The target is the bacterial transcriptional regulator MntR: MQHNGIGNGKSLLNGNGNGNGHAHTNGKFSKNSIEGLTPTRENYLRTLYQLSRGTDGVRLTDLARAEGVRLPTARHAVNCLRDLGLANQENYGKIQLTANGERIGRQICDRFDLTRKFLIEVLGVHAEAAEREASVMEHHLEEDTLERLAAFVKHVTNCPGGEYASPDCLVNLRASMDERPQIPA

The starting design is a 71-residue minibinder: SFRKLLKRKKKRAKKFIEKFRKKRKGKKSDKLAEILERLLELLFKHAEEKGDPEDFEKRFRIFLAFVAFLS

Predicted structure:
């Protein structure tokens, strides 16, 4: 092992095999930092995950159609995901997600679905606009913010009153935050 | 004068978000205040399109509750 040429602190030696280091503590909204997984590539991974549910793989033509791009553009995106260890494709075969690809794809879909649900059900945004805005908004949400968003959406949608939160839901939310009112009149 | 009401409520909401931003001054930076301002714009765009003051008042109260919840 002495081929590395690293003579740094001893705590680094304890962590020799920890690549991305903290991947073991994986929360529902954890953001896995994979070098090279750009927002555009995240979109392709999300679409692959969505198309792959209930199937044994995704055809490149179906991915291209879903993304609204030409086949060479979709092929390039898939090759990038393969290089990242997130997807596999045999000759002429269907695209399949690796275990990591499925895990990360699911996390991206969960973040997107939560954000879209908030926009539609809480703010009343139309579905098409909500999809567009959710994909933009998700870029800027930290893990802690997403967890708070999930708690808020769950709290509001569990209240009587349908698509509009009732005053009782706001009281329950305020009680879970603190006993002091903070909402302006 | 629904349009005047929206303008007044939007100004109040922006002040409320600015208060939120100042409270988070000592925390690690995220773009949460920017996100809240974008959500406010979406809320008001929907309100103008729908033209339903009762629906707007309910959603506006929920939005302010959300901002307070994040504080």
């Amino acid at each position: 092992m002495q081929h590395n040429g690293i003579g740094n602190g001893k705590s680094l030696l304890n962590g020799n095999g920890n690549g991305n280091g903290h991947a073991h503590t994986n929360g529902k909204f954890s953001k896995n930092s994979i070098e090279g997984l750009t927002p555009t590539r995240e979109n392709y991974l999300r679409t692959l995950y969505q198309l792959s549910r209930g199937t044994d793989g995704v055809r490149l033509t179906d991915l291209a159609r879903a993304e609204g791009v030409r086949l060479p553009t979709a092929r390039h995106a898939v090759n990038c995901l393969r290089d990242l260890g997130l997807a596999n494709q045999e000759n002429y075969g269907k695209i399949q997600l690796t275990a990591n690809g499925e895990r990360i794809g699911r996390q991206i879909c969960d973040r997107f679905d939560l954000t879209r649900k908030f926009l539609i059900e809480v703010l009343g945004v139309h579905a098409e606009a909500a999809e567009r805005e959710a994909s933009v908004m998700e870029h800027h949400l930290e893990e802690d913010t997403l967890e708070r968003l999930a708690a808020f959406v769950k709290h509001v949608t569990n209240c009587p009153g349908g698509e509009y939160a009732s005053p009782d839901c706001l009281v329950n939310l305020r009680a879970s935050m603190d006993e002091r009112p903070q909402i302006p009149a | 004068s629904f349009r005047k009401l929206l303008k007044r409520k939007k100004k109040r909401a922006k002040k409320f978000i600015e208060k939120f931003r100042k409270k988070r001054k000592g925390k690690k930076s995220d773009k949460l205040a920017e996100i809240l301002e974008r959500l406010l714009e979406l809320l008001f765009k929907h309100a103008e399109e729908k033209g339903d003051p009762e629906d707007f008042e309910k959603r506006f109260r929920i939005f302010l509750a959300f901002v307070a919840f994040l504080s």

The binder's second and third helices lie against a largely helical site, with hydrophobic residues such as the target's Phe118, Leu123, Met137 and Phe152 among polar neighbors. Below, residues numbered above 100 are the target's, and the rest are the binder's. Every structure and binding outcome here comes from computation, not experiment. Each mutant is compared with the reference, the best design so far.

The first mutant puts arginine in place of Lys28, lysine in place of Glu34 and tyrosine in place of Lys58. Binding is expected to increase. None of the old residues holds a steady contact, whereas Arg28 forms a salt bridge with Asp144 and Tyr58 lays its ring against Tyr164. Either could explain the gain; Lys34 stays unengaged. This mutant becomes the reference.

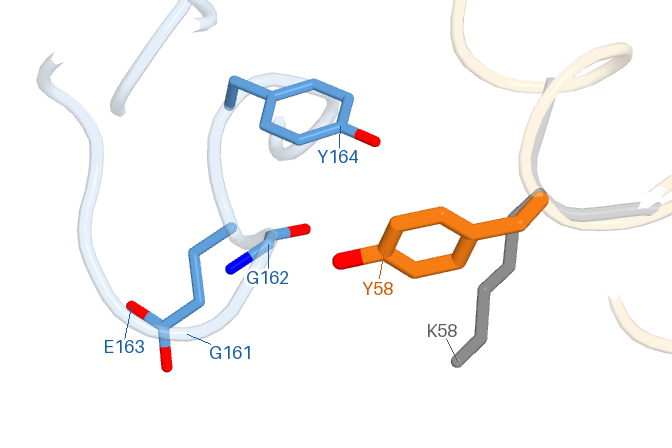
Tyrosine in place of Lys58 near Tyr164, with the old binder overlaid on the new pose; close-ups show old side chains gray, new ones orange and target residues blue. The close-ups each come from a single predicted structure, whose polar contacts are dashed; the text follows the consensus of the predictions, so the two can differ.

With glutamine in place of Arg28, serine in place of Ile35 and tryptophan in place of Phe69, scoring suggests much poorer binding. The Asp144 salt bridge disappears, and the small, polar serine only grazes Leu141. Tryptophan gains Ala151 but loses Leu173 and Arg174, perhaps fitting less well.

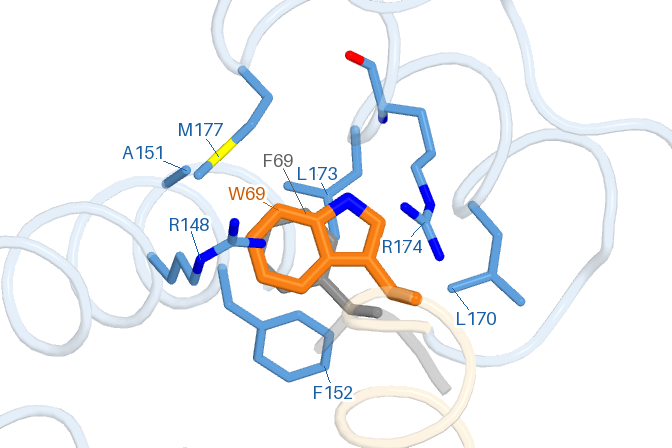
Tryptophan in place of Phe69, with Arg148, Phe152, Leu173 and Met177.

Given methionine in place of Arg38, lysine in place of Leu42 and leucine in place of Arg59, predicted affinity drops sharply. No reliable bound arrangement emerges, so only the old contacts offer clues. Arg38 pairs with Glu133, and Arg59 hydrogen-bonds to the backbone of Glu121 and Val122; neither replacement side chain can do that work.

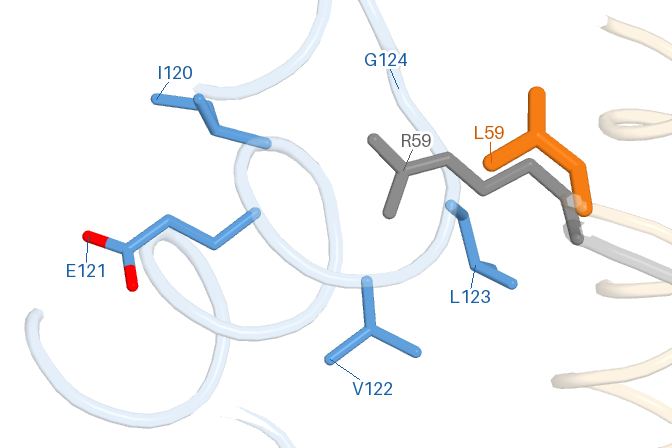
Leucine in place of Arg59, beside Glu121 through Gly124.

The computed consequence of arginine in place of both Lys31 and Tyr58, plus alanine in place of Ser71, is roughly preserved binding. Arg31 keeps the lysine's salt bridge with Glu142, and Ser71 has little contact to lose. Arg58 only brushes Tyr164, suggesting the ring is dispensable in this combination. The reference stays.

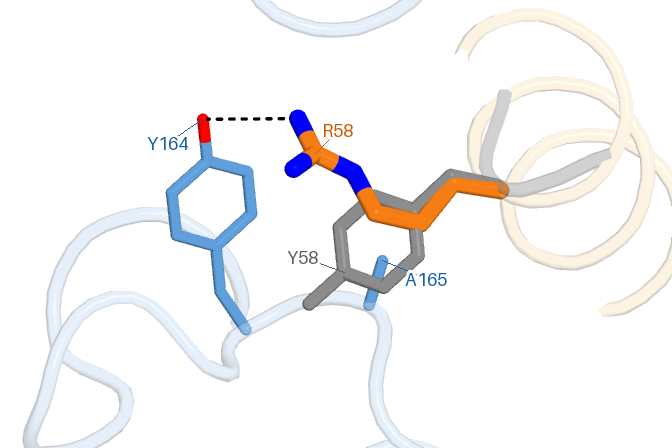
Arginine in place of Tyr58 near Tyr164 and Ala165, with the old binder overlaid on the new pose.

For threonine in place of Arg28, glutamate in place of Arg59 and glutamine in place of Phe69, modelled affinity is far lower than the reference's. The binder's placement becomes uncertain. Glutamate would repel the backbone oxygens that suit arginine, glutamine is polar for the Phe152, Leu173 and Met177 patch, and threonine cannot form a salt bridge.

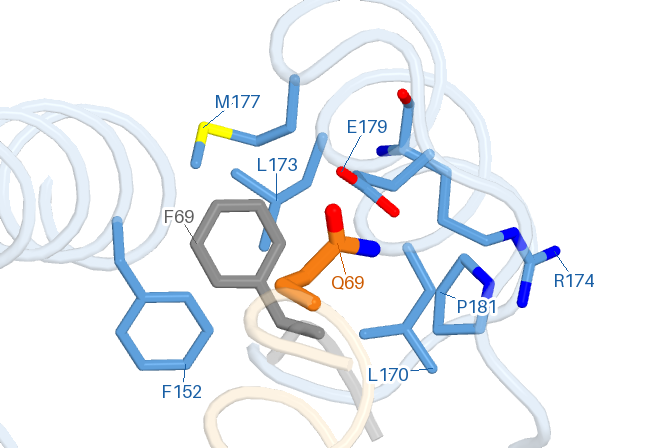
Glutamine in place of Phe69, with Phe152, Leu173 and Met177.

The model estimates that threonine in place of Arg38, glutamine in place of Arg59 and valine in place of Phe66 greatly diminish binding. No dependable pose results. Both arginines lose charge and reach, and valine probably underfills the space Phe66 occupies among Phe118, Leu149 and Phe152.

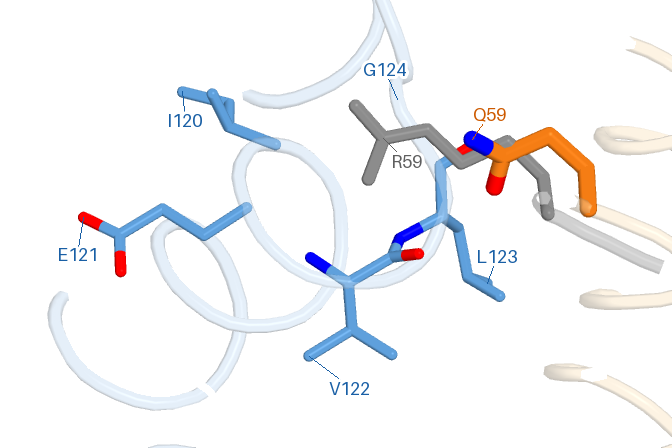
Glutamine in place of Arg59, beside Glu121 through Gly124.

Once alanine stands in place of Leu42, tyrosine in place of His46 and asparagine in place of Phe63, binding is expected to fall steeply. The old residues rest on Glu133, Val125 and Leu123, respectively. Stripping hydrophobic bulk from 42 and 63 may be why the complex cannot be modelled with confidence.

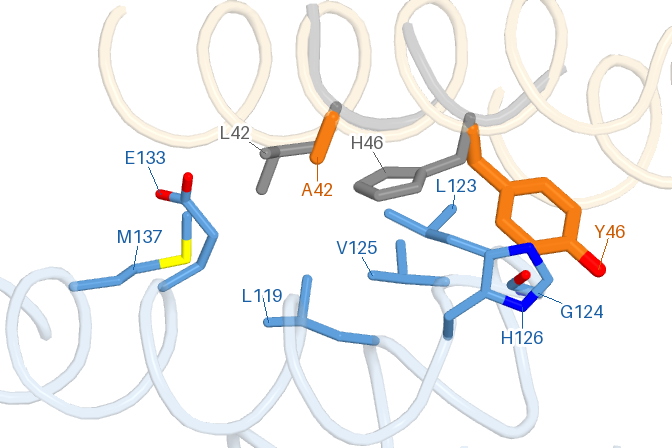
Tyrosine in place of His46 and alanine in place of Leu42, overlaid on the earlier pose near Val125 and Glu133.

Scoring phenylalanine in place of Leu43, leucine in place of Tyr58 and valine in place of Arg59 suggests far poorer binding. The pose is unresolved. Leu43 has only a glancing contact with Leu123, and Tyr58 has been replaced before without evident cost, so suspicion falls on losing Arg59's hydrogen bonds.

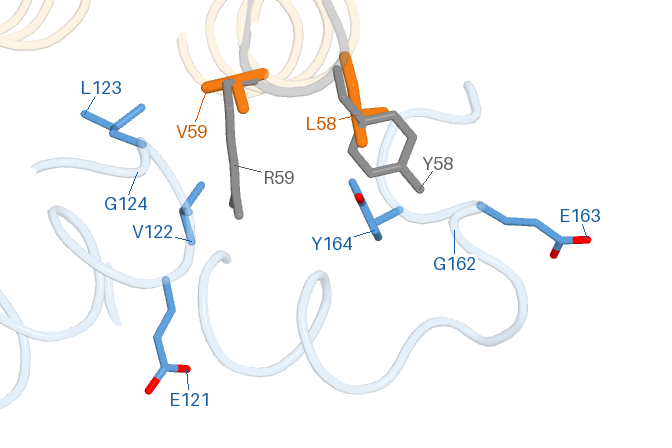
Valine in place of Arg59 and leucine in place of Tyr58, with Glu121, Val122 and Tyr164.

With threonine in place of Arg28, asparagine in place of Leu42 and isoleucine in place of Phe63, predicted affinity decreases greatly. There is no trustworthy complex to inspect. The swaps remove the charge facing Asp144 and shrink the side chains covering Glu133 and Leu123, and any of these could matter.

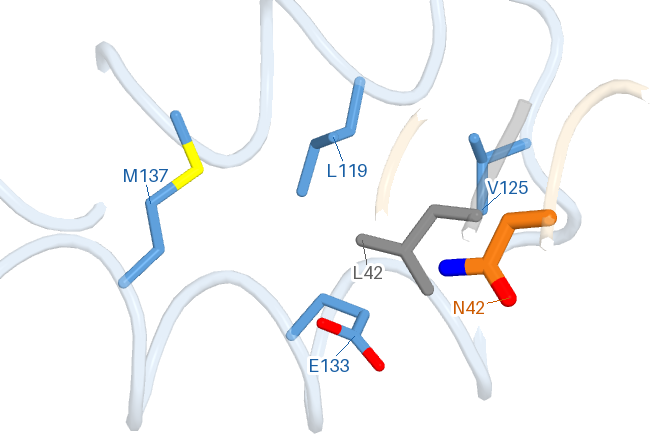
Asparagine in place of Leu42, with Val125, Glu133 and Met137.

Arginine in place of Leu39, phenylalanine in place of Tyr58 and isoleucine in place of Phe66 have the predicted consequence of severely weakened binding. The binder finds no convincing position. Leu39 nestles among Phe118, Leu123 and Met137, where burying a charge is probably costly. Position 58 keeps a ring, but 66 loses one.

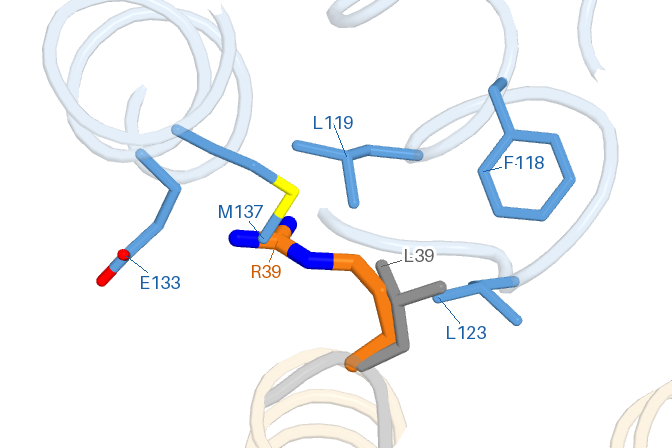
Arginine in place of Leu39, overlaid on the earlier pose near Phe118, Leu123 and Met137.

Against the reference, alanine in place of Arg38, glutamine in place of Leu39 and glutamate in place of Leu70 give much lower computed affinity. Docking is again uncertain. Alanine forfeits the Glu133 salt bridge, glutamine brings polarity to a greasy patch, and glutamate, despite its complementary charge, may not replace leucine's packing against Arg148.

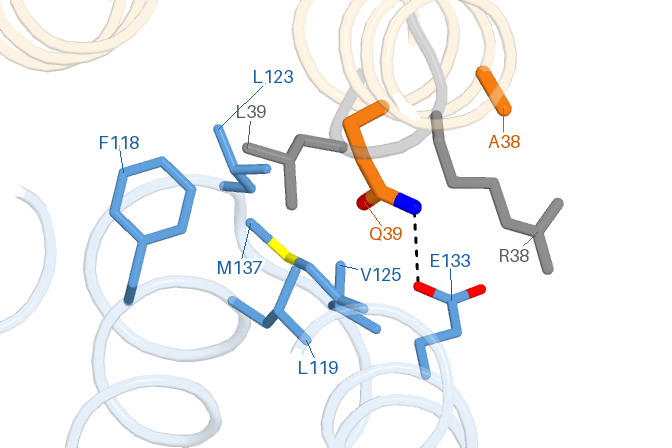
Glutamine in place of Leu39 and alanine in place of Arg38, with Phe118, Glu133 and Met137.

By the model's estimate, tyrosine in place of Arg28, methionine in place of Leu32 and arginine in place of Phe66 cut binding heavily. No credible pose remains. Leu32 merely skims Thr145, so the likelier causes are the lost salt bridge and a charge aimed at Phe118, Leu149 and Phe152.

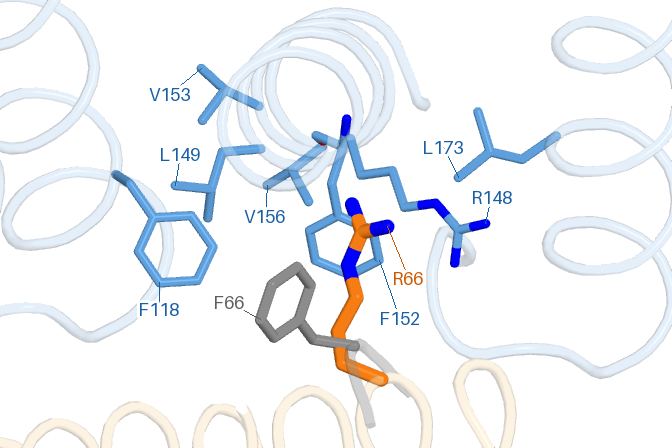
Arginine in place of Phe66, overlaid on the earlier pose near Phe118, Leu149 and Phe152.

Once methionine is in place of Leu39, glutamate in place of Asp55 and leucine in place of Phe69, binding is expected to increase. Flexible, nonpolar Met39 keeps the leucine's partners. Leu69 gives up Arg174 but retains Phe152, Leu173 and Met177, and its backbone hydrogen-bonds to Arg148. Position 55 still makes no lasting contact, while the unchanged Glu49 gains a hydrogen bond to His126. A snugger fit is plausible, though no swap can be credited alone. This mutant becomes the reference.

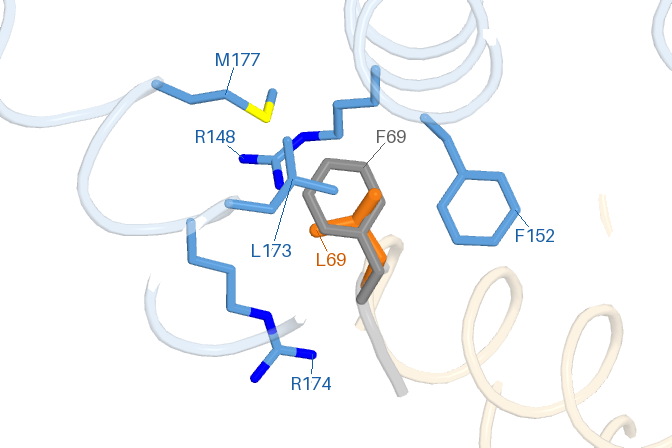
Leucine in place of Phe69, with Arg148, Phe152, Leu173 and Met177.

Scoring phenylalanine in place of both Arg28 and Leu32, with alanine in place of Arg59, suggests much poorer binding. The pose becomes unreliable. In the current reference Arg28 pairs with Glu142, so two polar anchors go at once, and a ring may crowd position 32 near Leu141 and Thr145.

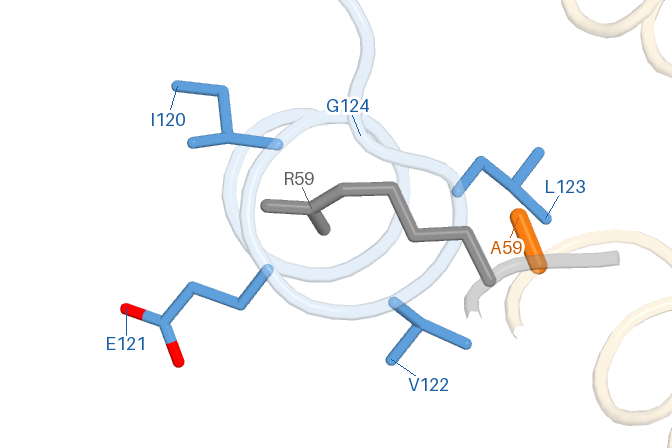
Alanine in place of Arg59, beside Glu121 through Gly124.

With alanine in place of Glu18, phenylalanine in place of Lys50 and leucine in place of Ile62, predicted affinity is about maintained. Position 18 stays off the target. Leu62 keeps Val122, Phe152 and Tyr164 and adds Val156. Phe50 settles against His126, but Glu49's hydrogen bond there vanishes, perhaps cancelling the gains. The reference is unchanged.

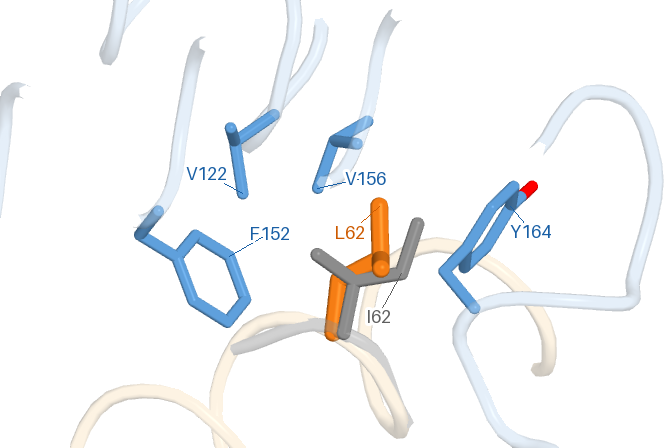
Leucine in place of Ile62 near Val122, Phe152, Val156 and Tyr164, with the old binder overlaid on the new pose.

The modelled consequence of phenylalanine in place of Arg59, proline in place of Ile62 and glutamate in place of Ala68 is greatly weakened binding. Phe59 still covers Leu123 and Gly124 but loses the backbone hydrogen bonds. Proline lets go of Tyr164 and may distort the third helix. Glu68 stays clear of the target, and Leu32's closer contact with Thr145 apparently cannot compensate.

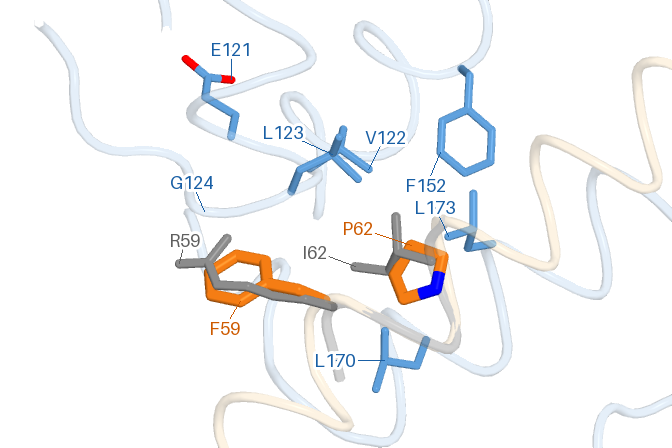
Phenylalanine in place of Arg59 and proline in place of Ile62 near Val122 and Phe152, with the old binder overlaid on the new pose.

The best design overall carries Arg28, Lys34, Met39, Glu55, Tyr58 and Leu69, and is predicted to bind far better than the start, with a confidently modelled interface: SFRKLLKRKKKRAKKFIEKFRKKRKGKRSDKLAKILERMLELLFKHAEEKGDPEEFEYRFRIFLAFVALLS

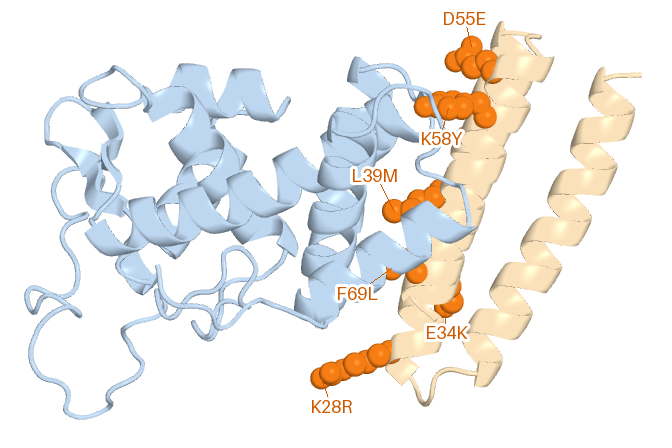
The final complex, with the target pale blue, the binder pale orange and side chains that differ from the start as orange spheres.

The predictions favor a hydrophobic center with polar anchors around it, although grouped swaps leave each position's share uncertain. The center calls for methionine or leucine at 39 against Phe118, Leu123 and Met137, isoleucine or leucine at 62, phenylalanine at 63 and 66, and leucine or phenylalanine at 69 against Phe152, Leu173 and Met177. Ile35, Leu42 and Leu70 extend this surface, and Tyr58 adds a seemingly optional contact with Tyr164.

Around it, the predictions favor Arg59 for the backbone of Glu121 and Val122, Arg38 for Glu133, and Arg28 for Glu142 or Asp144. Every mutant lacking one of these arginines is computed to bind far worse. Avoid removing them, putting polar or charged side chains into the center, shrinking the rings at 63 and 66, or placing proline in the third helix.